Student: What is the target, and where does the binder sit?

Tutor: It is a DUF4254 domain-containing protein from Nocardia. The site is mostly helical, with an aromatic patch near the N-terminus and a stretch of mixed charged and nonpolar side chains. Every structure and binding effect we discuss is computed, and none is measured.

Student: Here is the target: MSWADFHARTDILHTVLDRVARSRLPLNPADPTLFEGLPELERLFGGVDGVLLALRARWQNHLDVKLEHALAQGKSVPQVVHELTAEQPALRAILDAFDTDRLYYRRPRARALAG

And the starting 94-residue minibinder: DDLLFYYMDRFEVELEFALEAARRSPDPDAAIREIMNSPGIRRVWRKMLRFLARMARRGDADARRALRRLPPDGPFEVSDVLALREEFRRPRRR

Modelled complex:
């Protein structure tokens, strides 16, 4: 595990989200091009499911950070969710298309405890 | 390894939030100091440093290099936040 690996993971996540942003909606989960041409994907994520779980974790981190500050800003939870969806539509779209909740509950709890 | 990535990602998101808040604030420096020194982010920072320190003790040269470049545990100054932005941004190579 390394600092360089962190940046390489982040690059893959941003590449996938960039591809989603350029795709027609509704997103096609069978589209093979969303994850193609990413040679480090298997090493860094263990496969496409690992990428999807990492994207889910990133959504949760953004939501958690916004909620930490929501009281000071007078914002409700629905307002925060709405704002995050508007700010990160590609992230919301891929998470809606792939049902990552099903992936999360199937994986060992060690990863879930980290989140 | 997964815990380290979690805390690094969480810290990057906090950093992004603080920088955006600063852009909207009449006192950007105060906004950065308040957000980046909140109890939640300090806890995240300490955990990240502990994971990196463990990796460095086990011989991970990348973790050792990162620890030399990162601020120690303690209140962040504005200059620390700007340096952290550089450490977390993508490599510039094309």
């Amino acid at each position: 595990m390394s600092w360089a690996d962190f940046h390489a993971r982040t690059d893959i996540l941003h590449t996938v989200l960039d591809r989603v942003a350029r795709s027609r909606l509704p997103l096609n989960p069978a589209d093979p091009t969303l994850f193609e041409g990413l040679p480090e994907l298997e090493r860094l994520f263990g496969g496409v499911d690992g990428v999807l779980l990492a994207l889910r974790a990133r959504w949760q981190n953004h939501l958690d950070v916004k909620l930490e500050h929501a009281l000071a800003q007078g914002k409700s939870v629905p307002q925060v969710v709405h704002e995050l969806t508007a700010e990160q539509p590609a992230l919301r779209a891929i998470l809606d298309a792939f049902d990552t909740d099903r992936l999360y509950y199937r994986r060992p709890r060690a990863r879930a405890l980290a989140g | 390894d997964d815990l380290l990535f979690y805390y690094m990602d969480r810290f990057e998101v906090e950093l992004e939030f603080a920088l955006e808040a600063a852009r909207r604030s009449p006192d950007p420096d105060a906004a950065i100091r308040e957000i980046m020194n909140s109890p939640g982010i300090r806890r995240v920072w300490r955990k990240m440093l502990r994971f990196l320190a463990r990796m460095a003790r086990r011989g991970d040269a990348d973790a050792r290099r990162a620890l030399r470049r990162l601020p120690p545990d303690g209140p962040f100054e504005v200059s620390d936040v700007l340096a952290l932005r550089e450490e977390f941004r993508r490599p510039r190579r094309r």

How should I read the mutations?

Tutor: Each round alters the template, the best design so far. Mutated residues are the binder's, and the partners they touch are the target's.

Student: Val13, in helix 1, lies against target Asn61, His62 and Val65, while Glu14 touches Val65 near the like-charged Glu68. Should I expect V13W/E14L to leave binding intact, or change it?

Tutor: Expect a change for the worse. Trp13 reaches Lys66 and Leu84 and hydrogen-bonds to the His62 backbone, but Leu14 only grazes Val65. The binder shifts and loses salt bridges to Arg58 and Glu68, which may outweigh the gains.

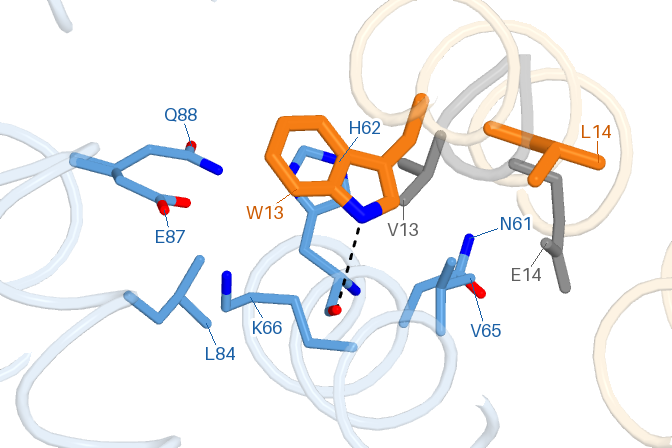
V13W/E14L near target His62, Val65 and Leu84, with old side chains gray, new ones orange and target residues blue. Throughout, dashed lines are the polar contacts of just the one model drawn; only those that persist from model to model count as bonds in the text.

Student: Asp2 and Leu4 just brush target Met1. Might D2Q/L4I be expected to bind more poorly?

Tutor: No; binding should be similar. Ile4 settles against Met1 and Gln2 has no lasting partner. The template stays.

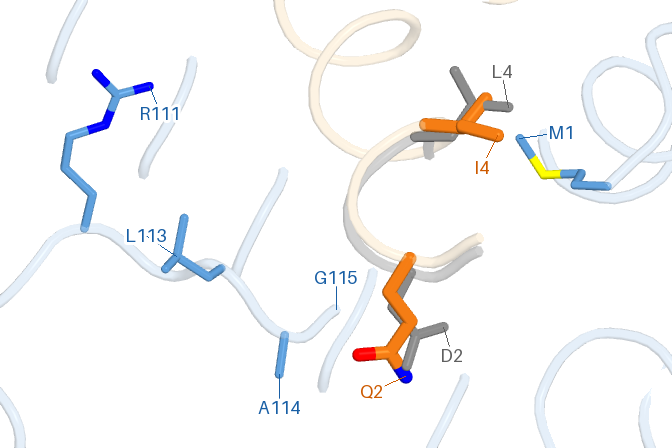
D2Q/L4I with target Met1 and residues near the target's C-terminus.

Student: Phe88, in helix 5, rests on target Trp3 and Phe6, and loop residue Arg90 grazes His7. Would you expect F88Y/R90H to loosen the hold?

Tutor: No, the predicted hold is about unchanged, and neither mutation is kept. Tyr88 retains Phe6 and trades Trp3 for a backbone hydrogen bond to His7, perhaps an even exchange. His90 sits free of the target.

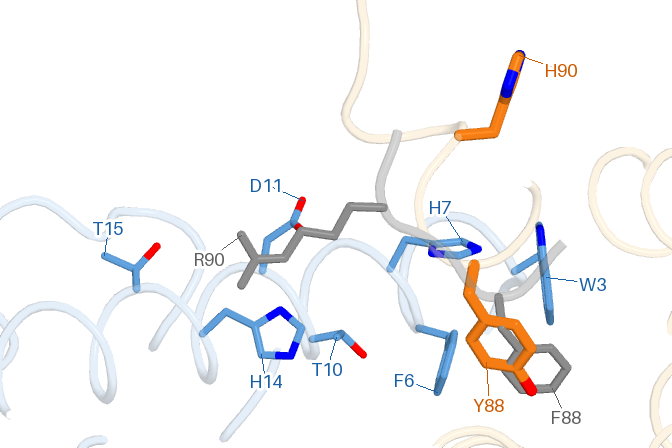
F88Y/R90H beside target Trp3, Phe6 and His7.

Student: Phe17 covers target Val65, Lys66 and His69, and Met55 in helix 3 touches Met1. Is binding lost with F17Y/M55Q?

Tutor: No, a gain is predicted, and this becomes the template. Tyr17 lies on Val65 and His69, while Gln55 hardly reaches Met1. The contacts don't explain the improvement.

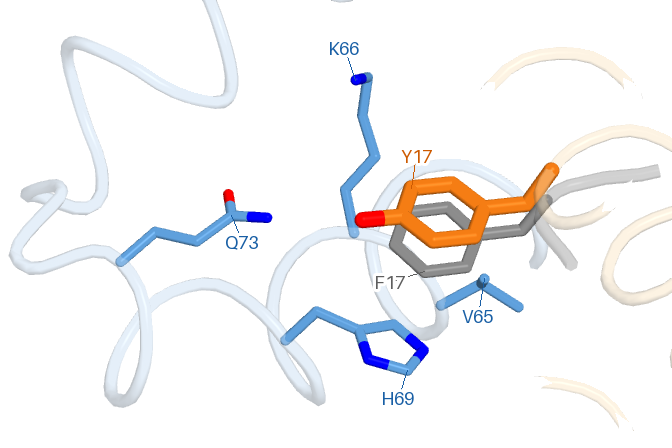
F17Y among target Val65, Lys66, His69 and Gln73.

Student: Glu12 forms a salt bridge with target Arg58, and Tyr17 has those two contacts. Should I expect E12D/Y17M to change binding?

Tutor: Yes, for the worse in the prediction. Asp12 keeps the bridge, while Met17 touches Val65 and Lys66 but misses His69. A broad ring may suit that histidine better, though the shorter acid could also matter.

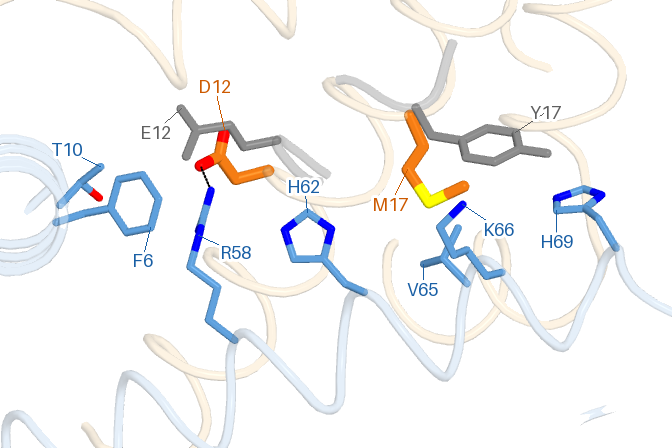
E12D/Y17M near target Arg58, Val65, Lys66 and His69.

Student: Asp2 now has no stable partner, and Val13 still meets target Asn61, His62 and Val65. Might D2E/V13Y bind more poorly?

Tutor: No; it should bind better, and both mutations carry forward. Glu2 pairs with Arg107. Tyr13 contacts His62, Val65 and Lys66 and hydrogen-bonds to target Glu87. The binder shifts, giving up two salt bridges to Arg58. Since the tryptophan variant fares worse, I suspect the hydroxyl matters more than bulk, but Glu2 may share the credit.

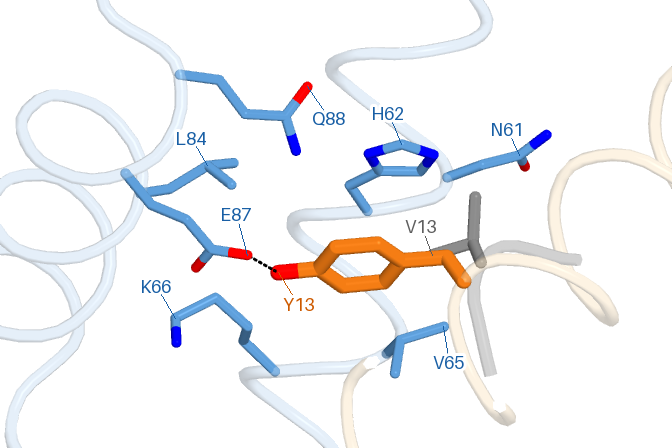
V13Y beside target His62, Val65, Lys66 and Glu87.

Student: Met8 nestles against target Met1, Trp3 and Phe6, Tyr17 spans Val65, Lys66 and His69, and loop residue Asp60 skims Trp3. Would you expect M8Y/Y17H/D60W to loosen the hold?

Tutor: Yes, the modelled hold loosens. Tyr8 keeps the same partners, Trp60 finds none, and His17 retains only His69. The smaller ring at 17 is a plausible cause, though it isn't tested alone.

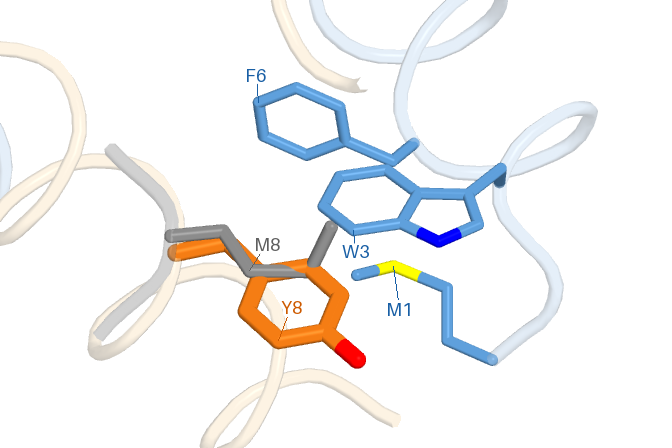
M8Y against target Met1, Trp3 and Phe6.

Student: Asp1 hydrogen-bonds to the backbone of target Met1, Leu52 in helix 3 leans on Trp3, and Asp60 skims it. Is binding lost with D1N/L52I/D60K?

Tutor: No, it should be preserved, and the template stays. Asn1 only brushes Met1, and Ile52 and Lys60 make no lasting contact. Gains elsewhere, including a hydrogen bond from binder Gln55 to the target's Met1 backbone, may compensate.

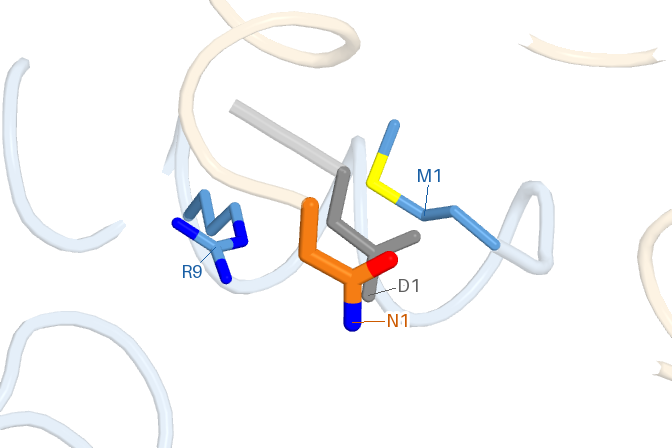
D1N near target Met1 and Arg9.

Student: Leu4 now rests on target Met1, and Asp62 in helix 4 grazes Trp3. Should I expect L4M/D62N to leave binding intact?

Tutor: Yes, intact by prediction, with no change of template. Both replacements repeat the old contacts, suggesting that Met1 accepts various nonpolar neighbors.

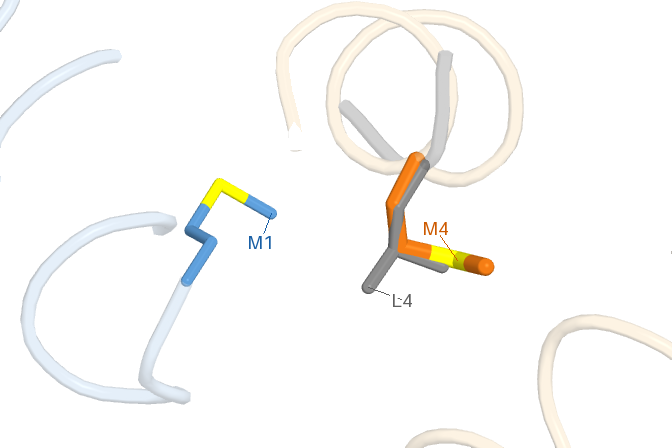
L4M beside target Met1.

Student: Asp1 still bonds to target Met1, and Asp62 still grazes Trp3. Might D1E/D62Y bind more poorly?

Tutor: Yes, poorer binding is expected. Glu1 only skims Met1 and Arg9, and Tyr62 gains nothing on Trp3. The hydrogen bond disappears, but the Asn1 variant tolerates that loss, so the cause is unclear.

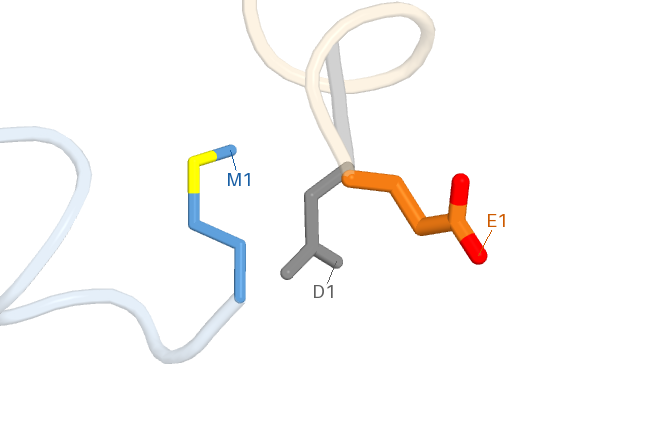
D1E next to target Met1.

Student: Phe5 contacts target Met1, Phe6, Arg9 and Leu13. Glu14 touches Val65 and bonds to His69 but remains near Glu68, and Ile41 in helix 3 has no regular partner. Would you expect F5A/E14Y/I41A to loosen the hold?

Tutor: No, it is predicted to tighten, giving a new template. Ala5 keeps only Met1, and Ala41 brushes Glu68. Tyr14 lies on Val65 and hydrogen-bonds to Glu68, plausibly replacing repulsion with attraction. Binder Tyr6 and Asp9 also gain hydrogen bonds to target Asn61. No single mutation can take the credit.

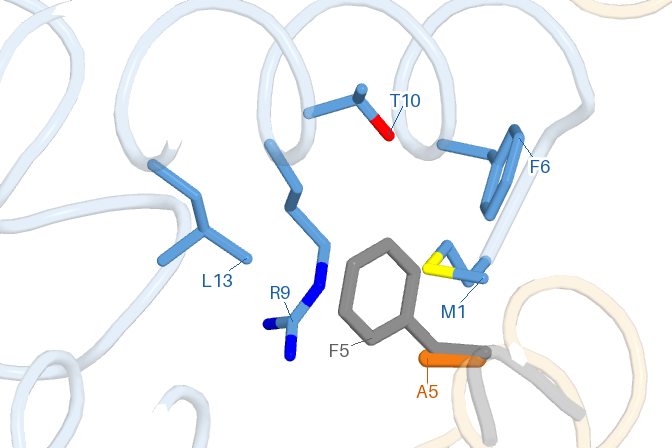
F5A with target Met1, Phe6, Arg9 and Leu13.

Student: Asp9 makes a salt bridge with target Arg58 as well as that Asn61 bond, while Trp45 in helix 3 lacks steady contact. Is binding lost with D9V/W45Y?

Tutor: Yes, predicted binding declines sharply. Val9 touches only target Phe6, Tyr45 finds no partner, and binder Tyr6 loses its bonds to Asn61. Valine's side chain offers neither charge nor hydrogen bonding, so it probably unravels this polar network.

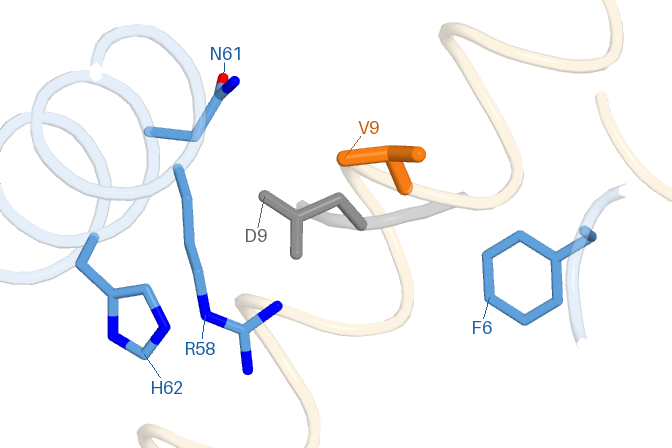
D9V among target Phe6, Arg58, Asn61 and His62.

Student: Asp1 now scarcely meets target Met1. Tyr17 covers Val65, Lys66 and His69 and hydrogen-bonds to Gln73. Should I expect D1W/Y17K to leave binding intact, or change it?

Tutor: Expect a large change for the worse. Trp1 spreads over target Met1, Ser2, Phe6 and Arg9. Lys17 pairs with target Glu87, but gives up the ring's contacts and brings positive charge close to Lys66, which likely costs more.

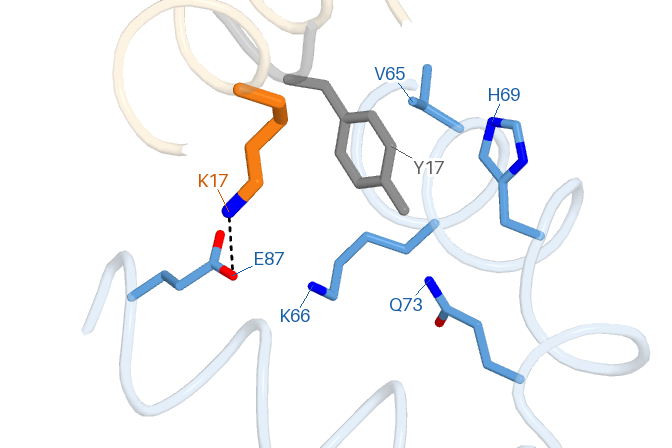
Y17K near target Lys66, His69, Gln73 and Glu87.

Student: Tyr14 touches target Val65 and bonds to Glu68, and Phe88 rests on Trp3 and Phe6. Might Y14F/F88L bind more poorly?

Tutor: Yes, far poorer binding is expected. Phe14 keeps the packing but has no hydroxyl for Glu68. Leu88 retains only Trp3, and binder Glu87 loses its backbone bond to target His7. Either mutation, or both, could be responsible.

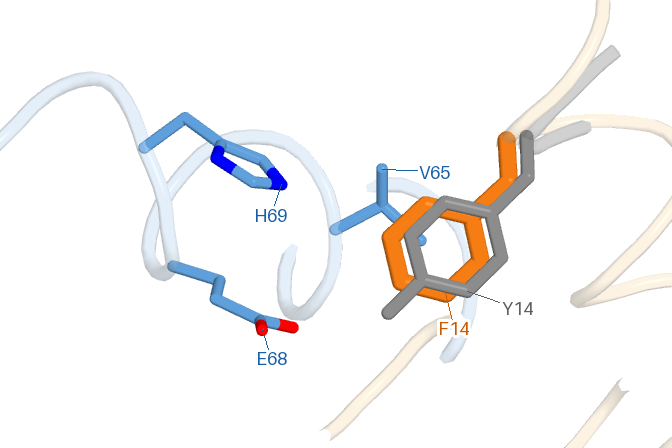
Y14F beside target Val65, Glu68 and His69.

Student: Arg10 bonds to target Asn61, touches Val65 and forms a salt bridge with Asp64, while loop residue Arg93 has no firm contact. Would you expect R10E/R93N to loosen the hold?

Tutor: Yes, it should loosen. Glu10 merely leans on Asn61, and Asn93 remains unengaged. Charge reversal is the likely reason, since an acid cannot replace the bridge to Asp64.

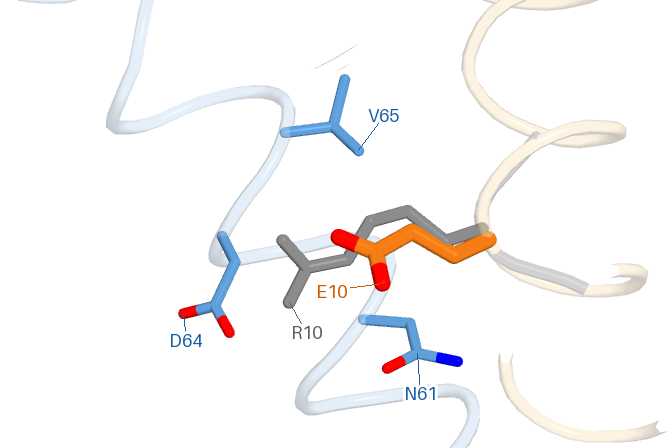
R10E with target Asn61, Asp64 and Val65.

Student: Tyr6 hydrogen-bonds to target Asn61 through both side chain and backbone, and Arg90 has no consistent partner. Is binding lost with Y6F/R90G?

Tutor: No, computed binding improves, and both are kept. Binder Phe6 retains the backbone bond and lies against Ala57 and Asn61, so the hydroxyl seems dispensable. Gly90 brushes His7, and its flexibility may help the tail settle: binder Arg92 now pairs with target Asp11, and Arg93 rests on His14.

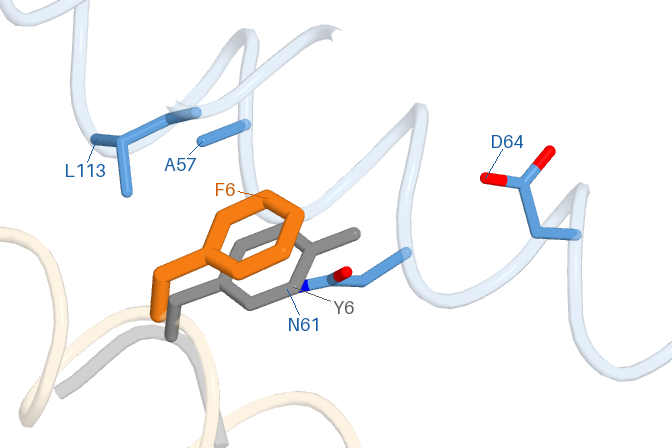
Y6F near target Ala57, Asn61 and Asp64.

Student: Which design comes out best overall?

Tutor: That one, combining F17Y/M55Q, D2E/V13Y, F5A/E14Y/I41A and Y6F/R90G. It is predicted to bind far better than the start, with a confidently modelled interface: DELLAFYMDRFEYYLEYALEAARRSPDPDAAIREIMNSPGARRVWRKMLRFLARQARRGDADARRALRRLPPDGPFEVSDVLALREEFRGPRRR

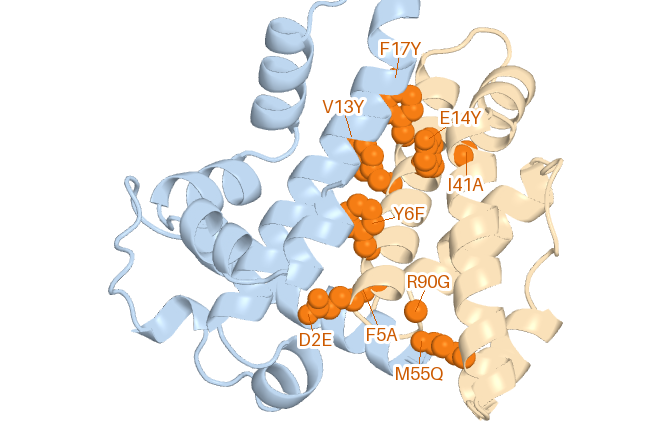
The final complex, with the target pale blue, the binder pale orange and side chains that differ from the start as orange spheres.

Student: So what does this target want from a binder?

Tutor: The predictions favor an interface carried by helix 1. Tyrosines at 13, 14 and 17 surround target Val65 and hydrogen-bond to its polar neighbors Glu87, Glu68 and Gln73. An acid at 9 serves target Arg58 and Asn61, arginine at 10 serves Asp64, and phenylalanine at 6 covers Ala57. Binder Met8 and Phe88 supply nonpolar surface for target Trp3 and Phe6, and a flexible, arginine-bearing tail reaches Asp11 and His14.

Because the mutations come in groups, individual preferences are inferences. Still, the predictions argue against valine at 9, an acid at 10 or 14, tryptophan at 13, leucine at 88, and replacing the tyrosine at 14 or 17, especially with a positive charge beside target Lys66.